A nanobody against a DUF86 domain protein, followed swap by swap

The starting design is a nanobody that meets its target, a DUF86 domain-containing protein from Pseudonocardiaceae, with all three CDR loops and a few framework residues. It rests mainly on helical parts of the target and on one short loop. Every pose and every change in binding described here came out of a computer, and none was tested at the bench. Numbering runs sequentially along each chain shown, so it isn't a standard antibody scheme.

Target sequence: MKRATPERLRDILEAANTAAQIRPSSRHEFDADLKAQLALTRLVEIIGEAANHVAPTVQQANSDVPWRAIIGMRHRITHGYFEMDLNALWQVLTVDLPEVLPRIEQILAEISAASAGHRADGRCAQEE
Starting nanobody: QVQLVESGGGLVQAGGSLRLSCAASGATSSLAAVTWFRQAPGKEREFVAAVWWNSGATTYLPSVKGRFTISRDNAKNTVYLQMSSLKPEDTAVYYCGGRGKDWNFGGFSTTYWGQGTQVTVSS

The two are predicted to dock like this:
């Protein structure tokens, strides 16, 4: 069964939450932790992949979100087999993603509320 | 170009309130978002709140939601962060950041930063 856009948005949020839980609290600890670096890079890839599958109509309706940057951020971080740009990865994890993820959460809530309203379309029921 | 200047920081007792201002000048219509970040001693910069320039949507760090309010005064090109119920954990330098519509991730985006304003919450 194909995942719908709300589930893709949930995938973004869940991967980002996992990344926040795994990320060392300091840049110094992050630089010394290869396991965290590799796991966080994979989580960034998962986020970009999920964003790439968000419906184009949803992306267009919410063009204030930088969808292309989210989808393509892995290319800024990985430079080959063993090479990660740790400055880029740290920037993405501590600034770029935290800035946009709450907006992603709002979009998911808006889509979910609209779908609930359309499914109840015979009654126009008010529901959270 | 967009320039951002923060003001309004200071020393306040726990439970108190402060209002930070971020005055924007220049090509402000090119902004996609204006965001408050904070950085406590020995910690990394942390997202606090954002206002999205065209939609007017606002977003918050969960730990400050309900205590902090971000708003924009279009006539003055100023973004405010109203902080209430302040806690010692809110002690940090607060930075205003602006994002152009040509965002990129990983430090290669068009980002405008202010110089920061210190907020100190005493117990």
């Amino acid at each position: 069964m194909k995942r719908a856009t709300p589930e893709r948005l949930r995938d973004i949020l869940e991967a980002a939450n996992t990344a926040a839980q795994i990320r060392p609290s300091s840049r110094h600890e992050f630089d010394a932790d290869l396991k965290a670096q590799l796991a966080l890079t994979r989580l960034v890839e998962i986020i970009g992949e999920a964003a790439n599958h968000v419906a184009p109509t949803v992306q267009q309706a919410n063009s204030d979100v930088p969808w292309r940057a989210i989808i393509g951020m892995r290319h800024r971080i990985t430079h080959g087999y063993f090479e990660m740009d740790l400055n880029a990865l740290w920037q993405v994890l501590t600034v770029d993603l935290p800035e946009v993820l709450p907006r992603i959460e709002q979009i998911l809530a808006e889509i979910s509320a609209a779908s609930a309203g359309h499914r109840a379309d015979g009654r126009c029921a008010q529901e959270e | 170009q967009v320039q951002l200047v923060e003001s309004g920081g200071g020393l306040v007792q726990a439970g108190g309130s402060l209002r930070l201002s971020c005055a924007a000048s220049g090509a402000t219509s090119s902004l996609a978002a204006v965001t408050w970040f904070r950085q406590a001693p020995g910690k990394e910069r942390e997202f606090v709140a954002a206002v999205w320039w065209n939609s007017g949507a606002t977003t918050y760090l969960p730990s400050v939601k309900g205590r902090f309010t971000i708003s924009r005064d279009n006539a003055k090109n100023t973004v405010y962060l109203q902080m209430s119920s302040l806690k010692p954990e809110d002690t940090a330098v607060y930075y205003c950041g602006g994002r152009g519509k040509d965002w990129n991730f990983g430090g290669f985006s068009t980002t405008y930063w202010g110089q920061g304003t210190q907020v100190t919450v005493s117990s």

In the starting pose, CDR3 made the broadest contact. The binder's Phe105 packed against a largely greasy patch of the target that included Pro66, Ala69, Ile70, Met73 and Val92, while its Arg99 formed salt bridges with the target's Asp96 and Glu99. Trp103 lay against Pro66, Glu99 and Val100. From CDR2, Trp52 packed on Asp64, Val100 and Arg103, and in CDR1 Thr35 hydrogen-bonded to Glu99.

The first variant was R99S/F105P, two CDR3 swaps that replaced the salt-bridging arginine and the phenylalanine on the greasy patch. Bottom line on R99S/F105P: much poorer predicted binding, so the starting design remained the current lead. The model could no longer place the binder with confidence. Serine has no charge to offer Asp96 and Glu99, which may be part of the reason.

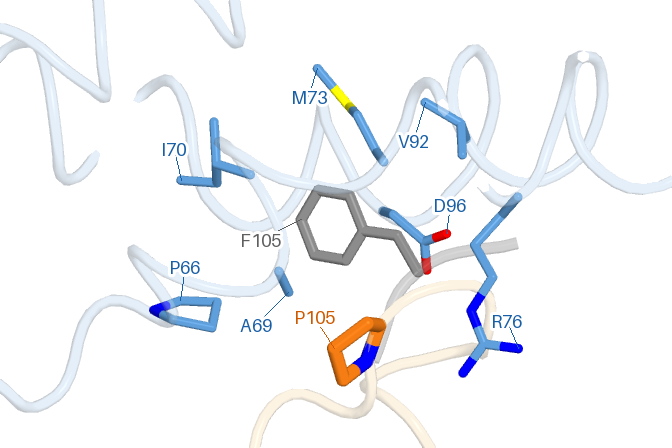
F105P in close-up, with the old side chain in gray, the new one in orange and the target's Pro66, Ala69, Ile70, Met73, Arg76, Val92 and Asp96 in blue. Only one of the repeated predictions is pictured each time, with dashes for its possible hydrogen bonds; the description keeps to bonds found in a majority of the models.

Next came T28V/T35N in CDR1. Thr28 had no steady contact with the target, and Thr35 hydrogen-bonded to and packed on Glu99. The likely effect of T28V/T35N is that binding gets stronger, by the model's estimate, and both swaps were carried forward. Asn35 kept the same contacts with Glu99 and Val28 still touched nothing steadily, so the contacts don't explain the gain.

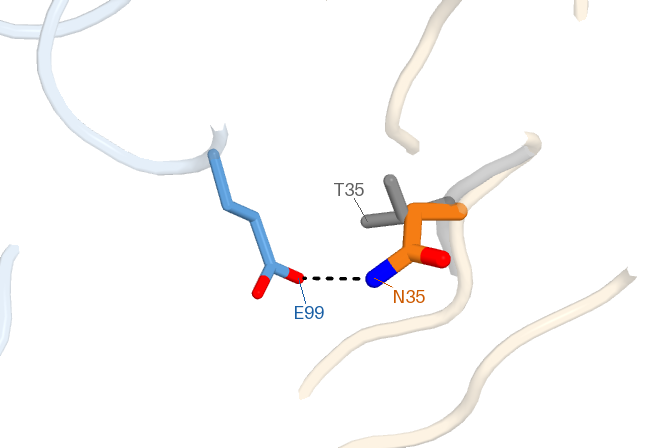
Close-up of T35N beside the target's Glu99.

S55A/R99A paired a CDR2 swap with one in CDR3. Ser55 had hydrogen-bonded to Asp64, and Arg99 held its salt bridges to Asp96 and Glu99. With S55A/R99A, the binder may well bind the target far less avidly, according to the prediction, and the current lead was kept. No trustworthy pose emerged. Alanine at 99 can't pair with the two acids, a plausible cause, though the pairing leaves S55A's share open.

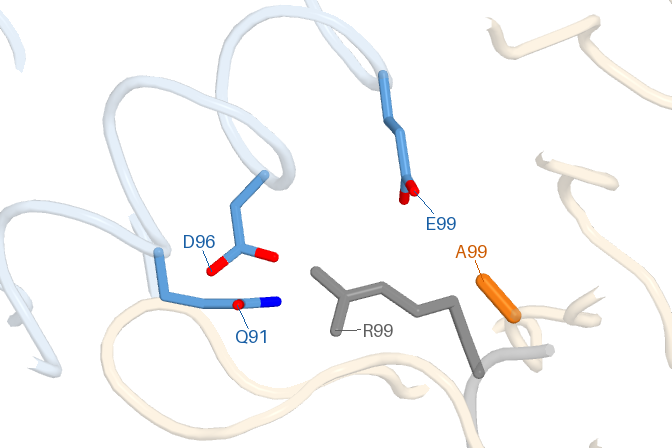
Close-up of R99A with the target's Gln91, Asp96 and Glu99.

S55A then returned with a different partner, as S55A/S109E. Ser55 still hydrogen-bonded to Asp64, while Ser109, in CDR3, had no steady contact. Bottom line on S55A/S109E: much improved binding, as modelled, and both swaps joined the current lead. Ala55 now packed on Arg103 and made a backbone hydrogen bond to Gln106, and Glu109 formed a salt bridge with Arg76. Opposite charges account for that new bridge, but not for how the gain divides between the swaps.

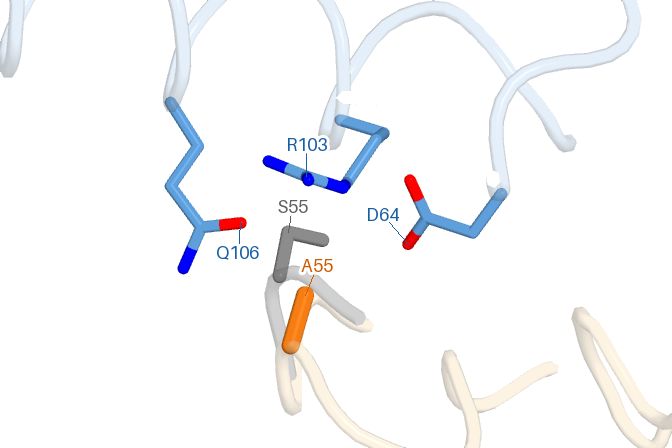
Close-up of S55A near the target's Asp64, Arg103 and Gln106, with the old binder laid onto the new pose.

W52H/F108S changed an aromatic residue in CDR2 and another in CDR3. Trp52 packed on Asp64, Val65, Val100 and Arg103 and hydrogen-bonded to the backbone of Glu99; Phe108 packed on Gln91. The likely effect of W52H/F108S is that binding gets much weaker, the model suggests, and neither swap was kept. His52 held on to Glu99's backbone, Asp64 and Arg103 but lost Val65 and Val100, and Ser108 touched nothing steadily. Two smaller, more polar side chains probably covered the target less well.

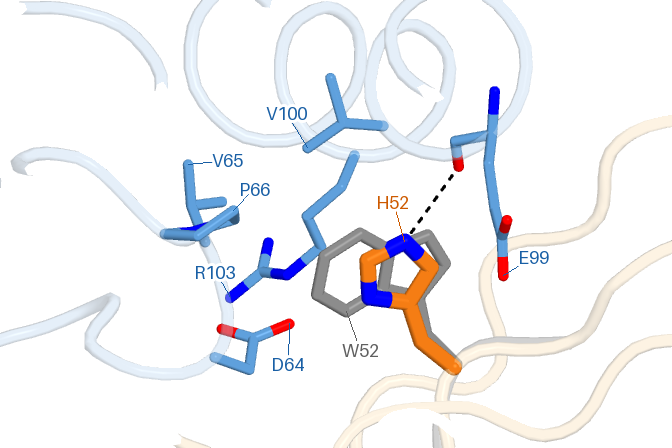
Close-up of W52H with the target's Asp64, Val65, Pro66, Glu99, Val100 and Arg103.

N104I/F105K fell on neighbors in CDR3. Asn104 made only light contact with Ala69 and Asp96, whereas Phe105 packed across the greasy patch. With N104I/F105K, the binder may well bind the target much less avidly, by prediction, and the current lead stood. Neither new residue found a steady contact, and Trp103 let go of Asp96, Glu99 and Val100. A charged lysine is likely a poor stand-in for phenylalanine on a greasy surface.

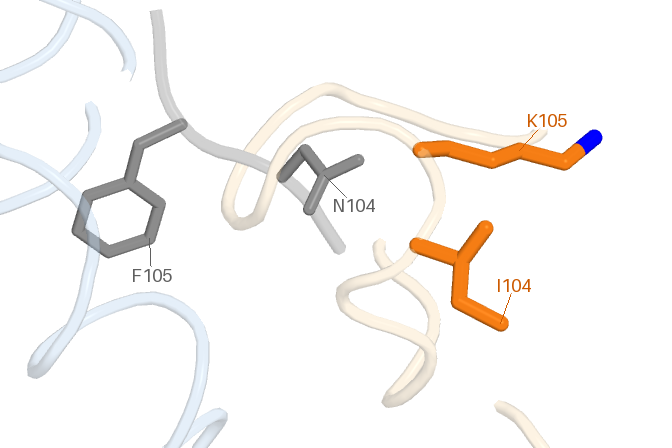
Close-up of F105K and N104I with the old binder laid onto the new pose, where no target residue is close enough to be drawn.

A32Y/N104T joined CDR1 to CDR3. Ala32 packed on Asp64, and Asn104 again made only its light contacts. Bottom line on A32Y/N104T: poorer binding, as computed, so neither swap went forward. Tyr32 reached Ser63 as well as Asp64, and Thr104 brushed Ala69 and Arg76. Those local changes don't explain the setback, though Trp103 also lost its hydrogen bond to Asp96.

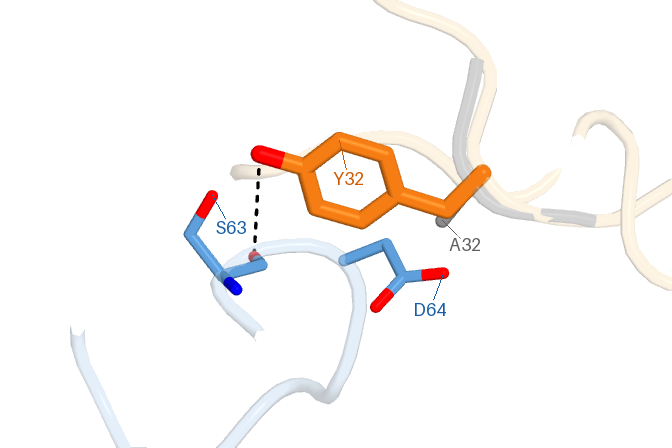
Close-up of A32Y with the target's Ser63 and Asp64.

G106S/F108W stayed within CDR3. Gly106 made backbone hydrogen bonds to Arg76 and Asp96, and Phe108 packed on Gln91. The likely effect of G106S/F108W is that binding gets weaker, on the model's reckoning, and the current lead didn't change. Trp108 spread over Ala69, Ile70, Met73, Asp96 and Leu97, but Ser106 lost its contacts and Gly107 lost its backbone bond to Gln91. The extra greasy contact perhaps failed to repay the lost hydrogen bonds.

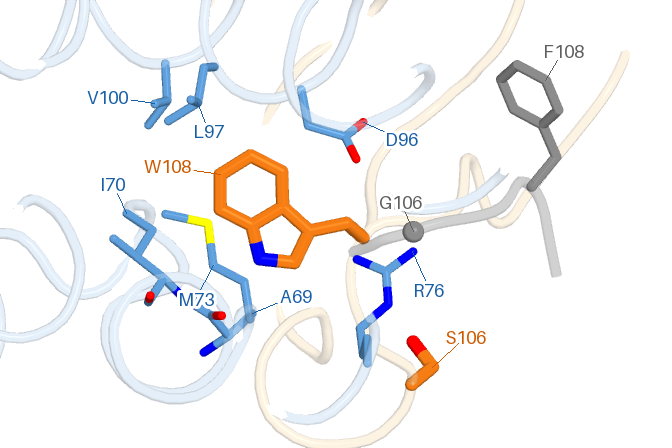
Close-up of F108W and G106S with the target's Ala69, Ile70, Met73, Arg76, Asp96, Leu97 and Val100, the old binder laid onto the new pose.

In A57E/E109D, the CDR2 residue Ala57 had packed on Pro102, and Glu109 in CDR3 had bridged to Arg76. With A57E/E109D, the binder may well bind the target less avidly, the prediction says, and both swaps were dropped. Glu57 gained a hydrogen bond to Gln106, but Asp109 lost Arg76, Ala55 lost its backbone bond to Gln106, and Thr59 came away from Pro98. The larger, charged residue at 57 may have disturbed its neighbors.

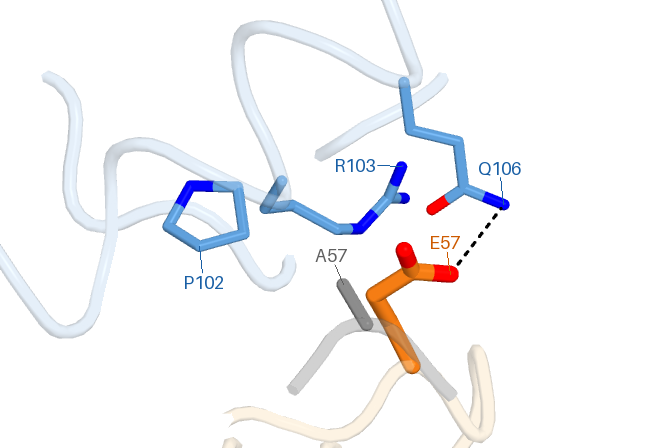
Close-up of A57E with the target's Pro102, Arg103 and Gln106.

W103K/F108A removed two aromatic residues from CDR3. Trp103 packed on Pro66, Glu99 and Val100 and hydrogen-bonded to Asp96, while Phe108 packed on Gln91. Bottom line on W103K/F108A: far poorer predicted binding, and the current lead was retained. Lys103 only grazed Ala69, Ala108 made no steady contact, and the whole binder shifted on the target. Losing two broad aromatic surfaces probably loosened its hold.

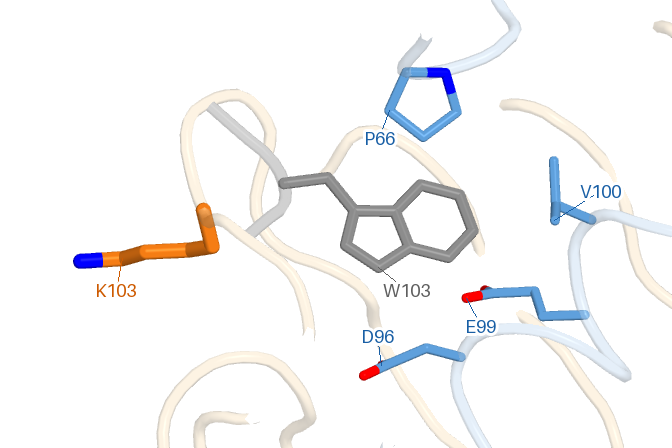
Close-up of W103K with the target's Pro66, Asp96, Glu99 and Val100.

R99K/G106F changed the arginine bridging Asp96 and Glu99, along with the glycine whose backbone bonded to Arg76 and Asp96. The likely effect of R99K/G106F is that binding gets much weaker, in the model's view, and neither swap was adopted. The binder's placement became unreliable. Lysine keeps the positive charge, so the bulk of phenylalanine where glycine had no side chain may be to blame.

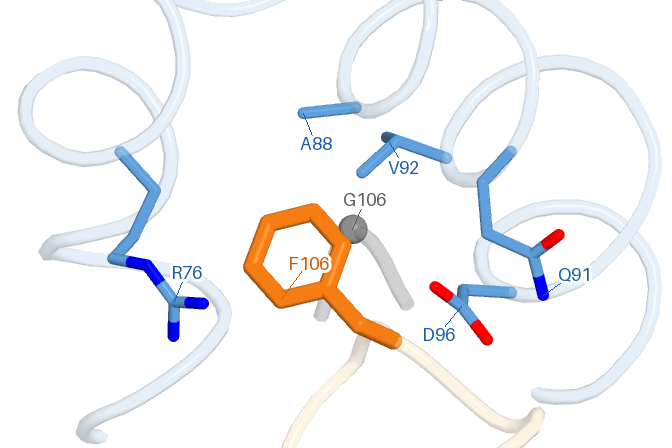
Close-up of G106F with the target's Arg76, Ala88, Gln91, Val92 and Asp96.

R99Q/G107A again replaced Arg99, this time with Gly107, whose backbone hydrogen-bonded to Gln91. With R99Q/G107A, the binder may well bind the target far less avidly, as modelled, and the current lead held. Once more the pose couldn't be trusted. Glutamine is polar but uncharged, so it likely can't replace the salt bridges.

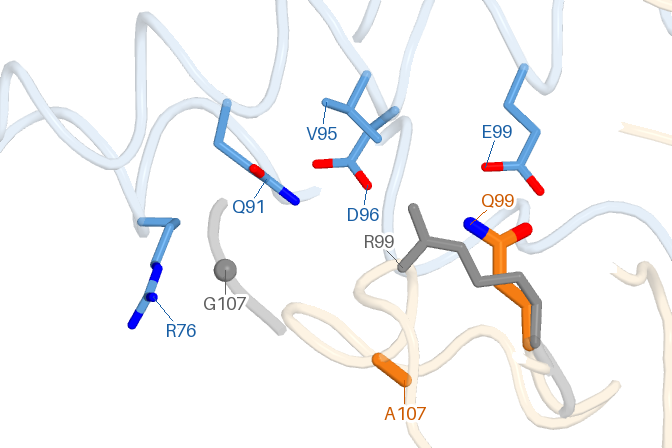
Close-up of R99Q and G107A with the target's Arg76, Gln91, Val95, Asp96 and Glu99, the variant laid onto the earlier design's pose.

A50S/F105L took in CDR2's Ala50, which packed on Glu99, and Phe105 on its greasy patch. Bottom line on A50S/F105L: much poorer binding, by calculation, and the swaps were set aside. Ser50 added a hydrogen bond to Glu99, but Leu105 had no steady contact, even as Phe108 moved onto Pro66, Ala69 and Ile70. Leucine is greasy but lacks an aromatic ring, which may matter here.

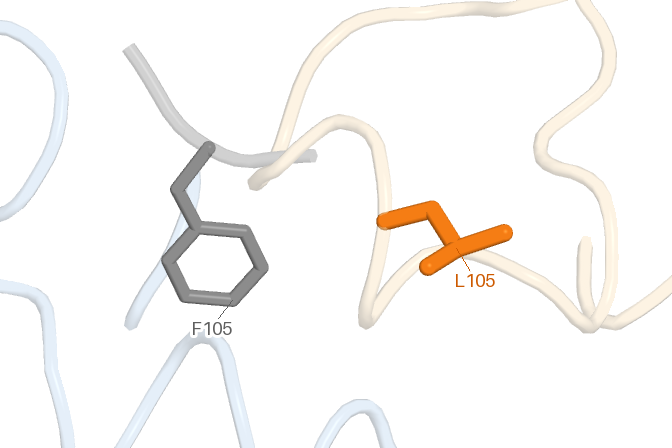
Close-up of F105L with the old binder laid onto the new pose, where no target residue is close enough to be drawn.

R99H/G106L returned to the salt-bridging arginine and to the glycine with backbone bonds to Arg76 and Asp96. The likely effect of R99H/G106L is that binding gets much weaker, the model indicates, and the current lead remained. No dependable pose came back. Histidine is often uncharged near neutral pH, so it may have paired poorly with the acids.

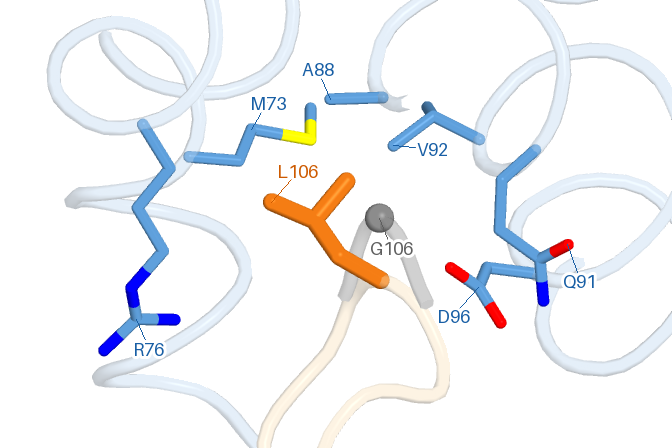
Close-up of G106L with the target's Met73, Arg76, Ala88, Gln91, Val92 and Asp96.

A33V/N35T lay in CDR1. Ala33 made slight contact with Glu99, and Asn35 hydrogen-bonded to it. With A33V/N35T, the binder may well bind the target more avidly, by the model's estimate, and both swaps were carried forward, returning position 35 to its original threonine. Thr35 bonded to and packed on Glu99, and Val33 still only grazed it. Phe47 regained Pro98 and Glu99 while other contacts fell away, so the cause is unclear.

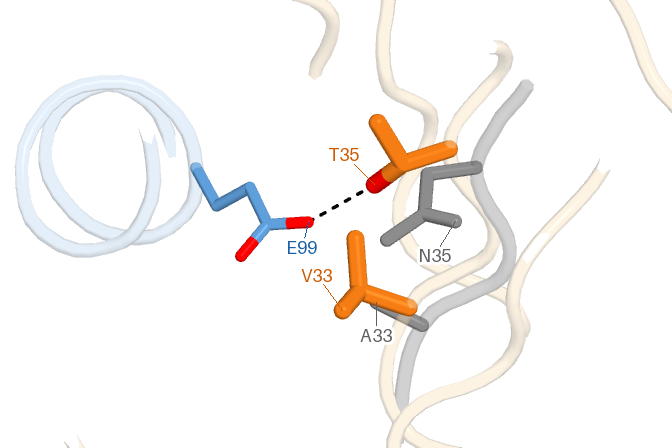
Close-up of N35T and A33V beside the target's Glu99.

T59L/F105V put together Thr59 of CDR2, which packed on Pro102, and Phe105, which now added a backbone hydrogen bond to Arg76 to its greasy contacts. Bottom line on T59L/F105V: far poorer binding, as predicted, and the current lead was unchanged. The model lost confidence in the pose. Valine is much smaller than phenylalanine and probably fills the patch poorly.

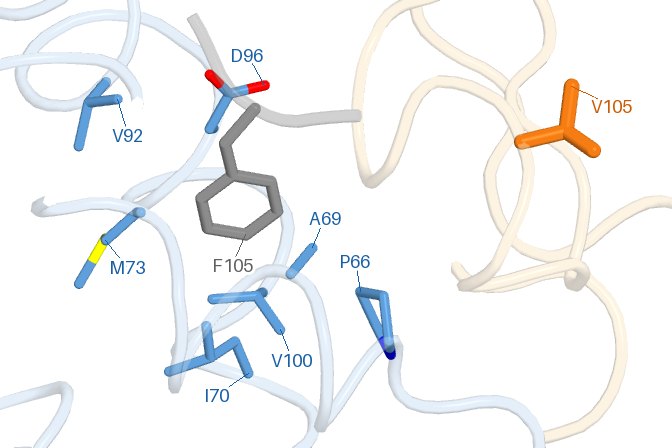
Close-up of F105V with the target's Pro66, Ala69, Ile70, Met73, Val92, Asp96 and Val100, the variant laid onto the earlier design's pose.

V28T/E109S restored the starting residues at both positions. Val28 had no steady contact, and Glu109 bridged to Arg76. The likely effect of V28T/E109S is that binding gets neither stronger nor weaker, according to the model, and the swaps weren't taken up. Ser109 lost Arg76, and Thr35 kept its hydrogen bond to Glu99 but no longer packed on it. The salt bridge may therefore add little, unless V28T offset its loss.

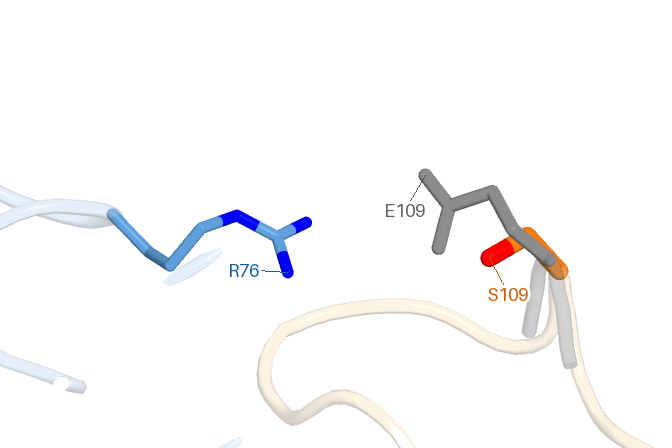
Close-up of E109S with the target's Arg76.

The last lead is therefore the overall best. It differs from the starting design by T28V, A33V, S55A and S109E, and its predicted binding is far stronger.

Final nanobody: QVQLVESGGGLVQAGGSLRLSCAASGAVSSLAVVTWFRQAPGKEREFVAAVWWNAGATTYLPSVKGRFTISRDNAKNTVYLQMSSLKPEDTAVYYCGGRGKDWNFGGFETTYWGQGTQVTVSS

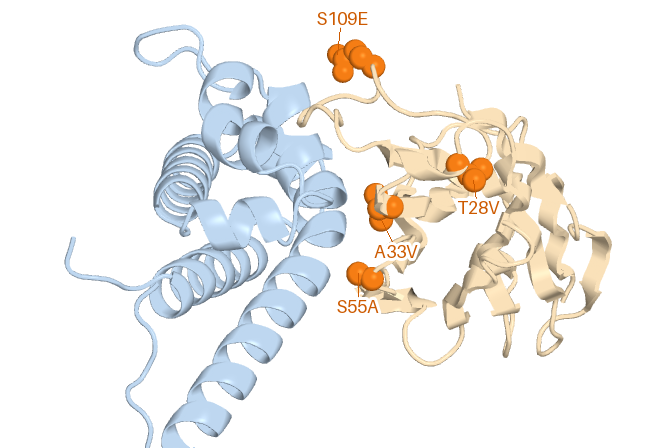
The whole final complex, with the target in pale blue, the binder in pale orange and the side chains that differ from the start as orange spheres.

For this target, the predictions favor keeping Arg99 and Phe105 above all. Arg99 faces the acidic Asp96 and Glu99, and serine, alanine, lysine, glutamine and histidine all accompanied large losses. Phe105 covers the greasy patch around Ala69, Ile70 and Met73, where proline, lysine, leucine and valine fared just as badly. Every one of those swaps had a partner, so the blame isn't strictly isolated, but the pattern is consistent.

Broad aromatic residues also look favored at 52, 103 and 108, though a bigger one at 108 didn't help when G106S came with it. Glycine seems best left at 106, and probably at 107, where the backbone does the bonding. At 57, small alanine looks safer than glutamate.

Other positions are more forgiving. Threonine and asparagine both served at 35, reaching Glu99 either way. Alanine at 55 belongs to the best design, and glutamate at 109 can pair with Arg76 but may be dispensable. The predictions advise against giving up the positive charge at 99, shrinking the aromatic residues or adding side chains at the CDR3 glycines.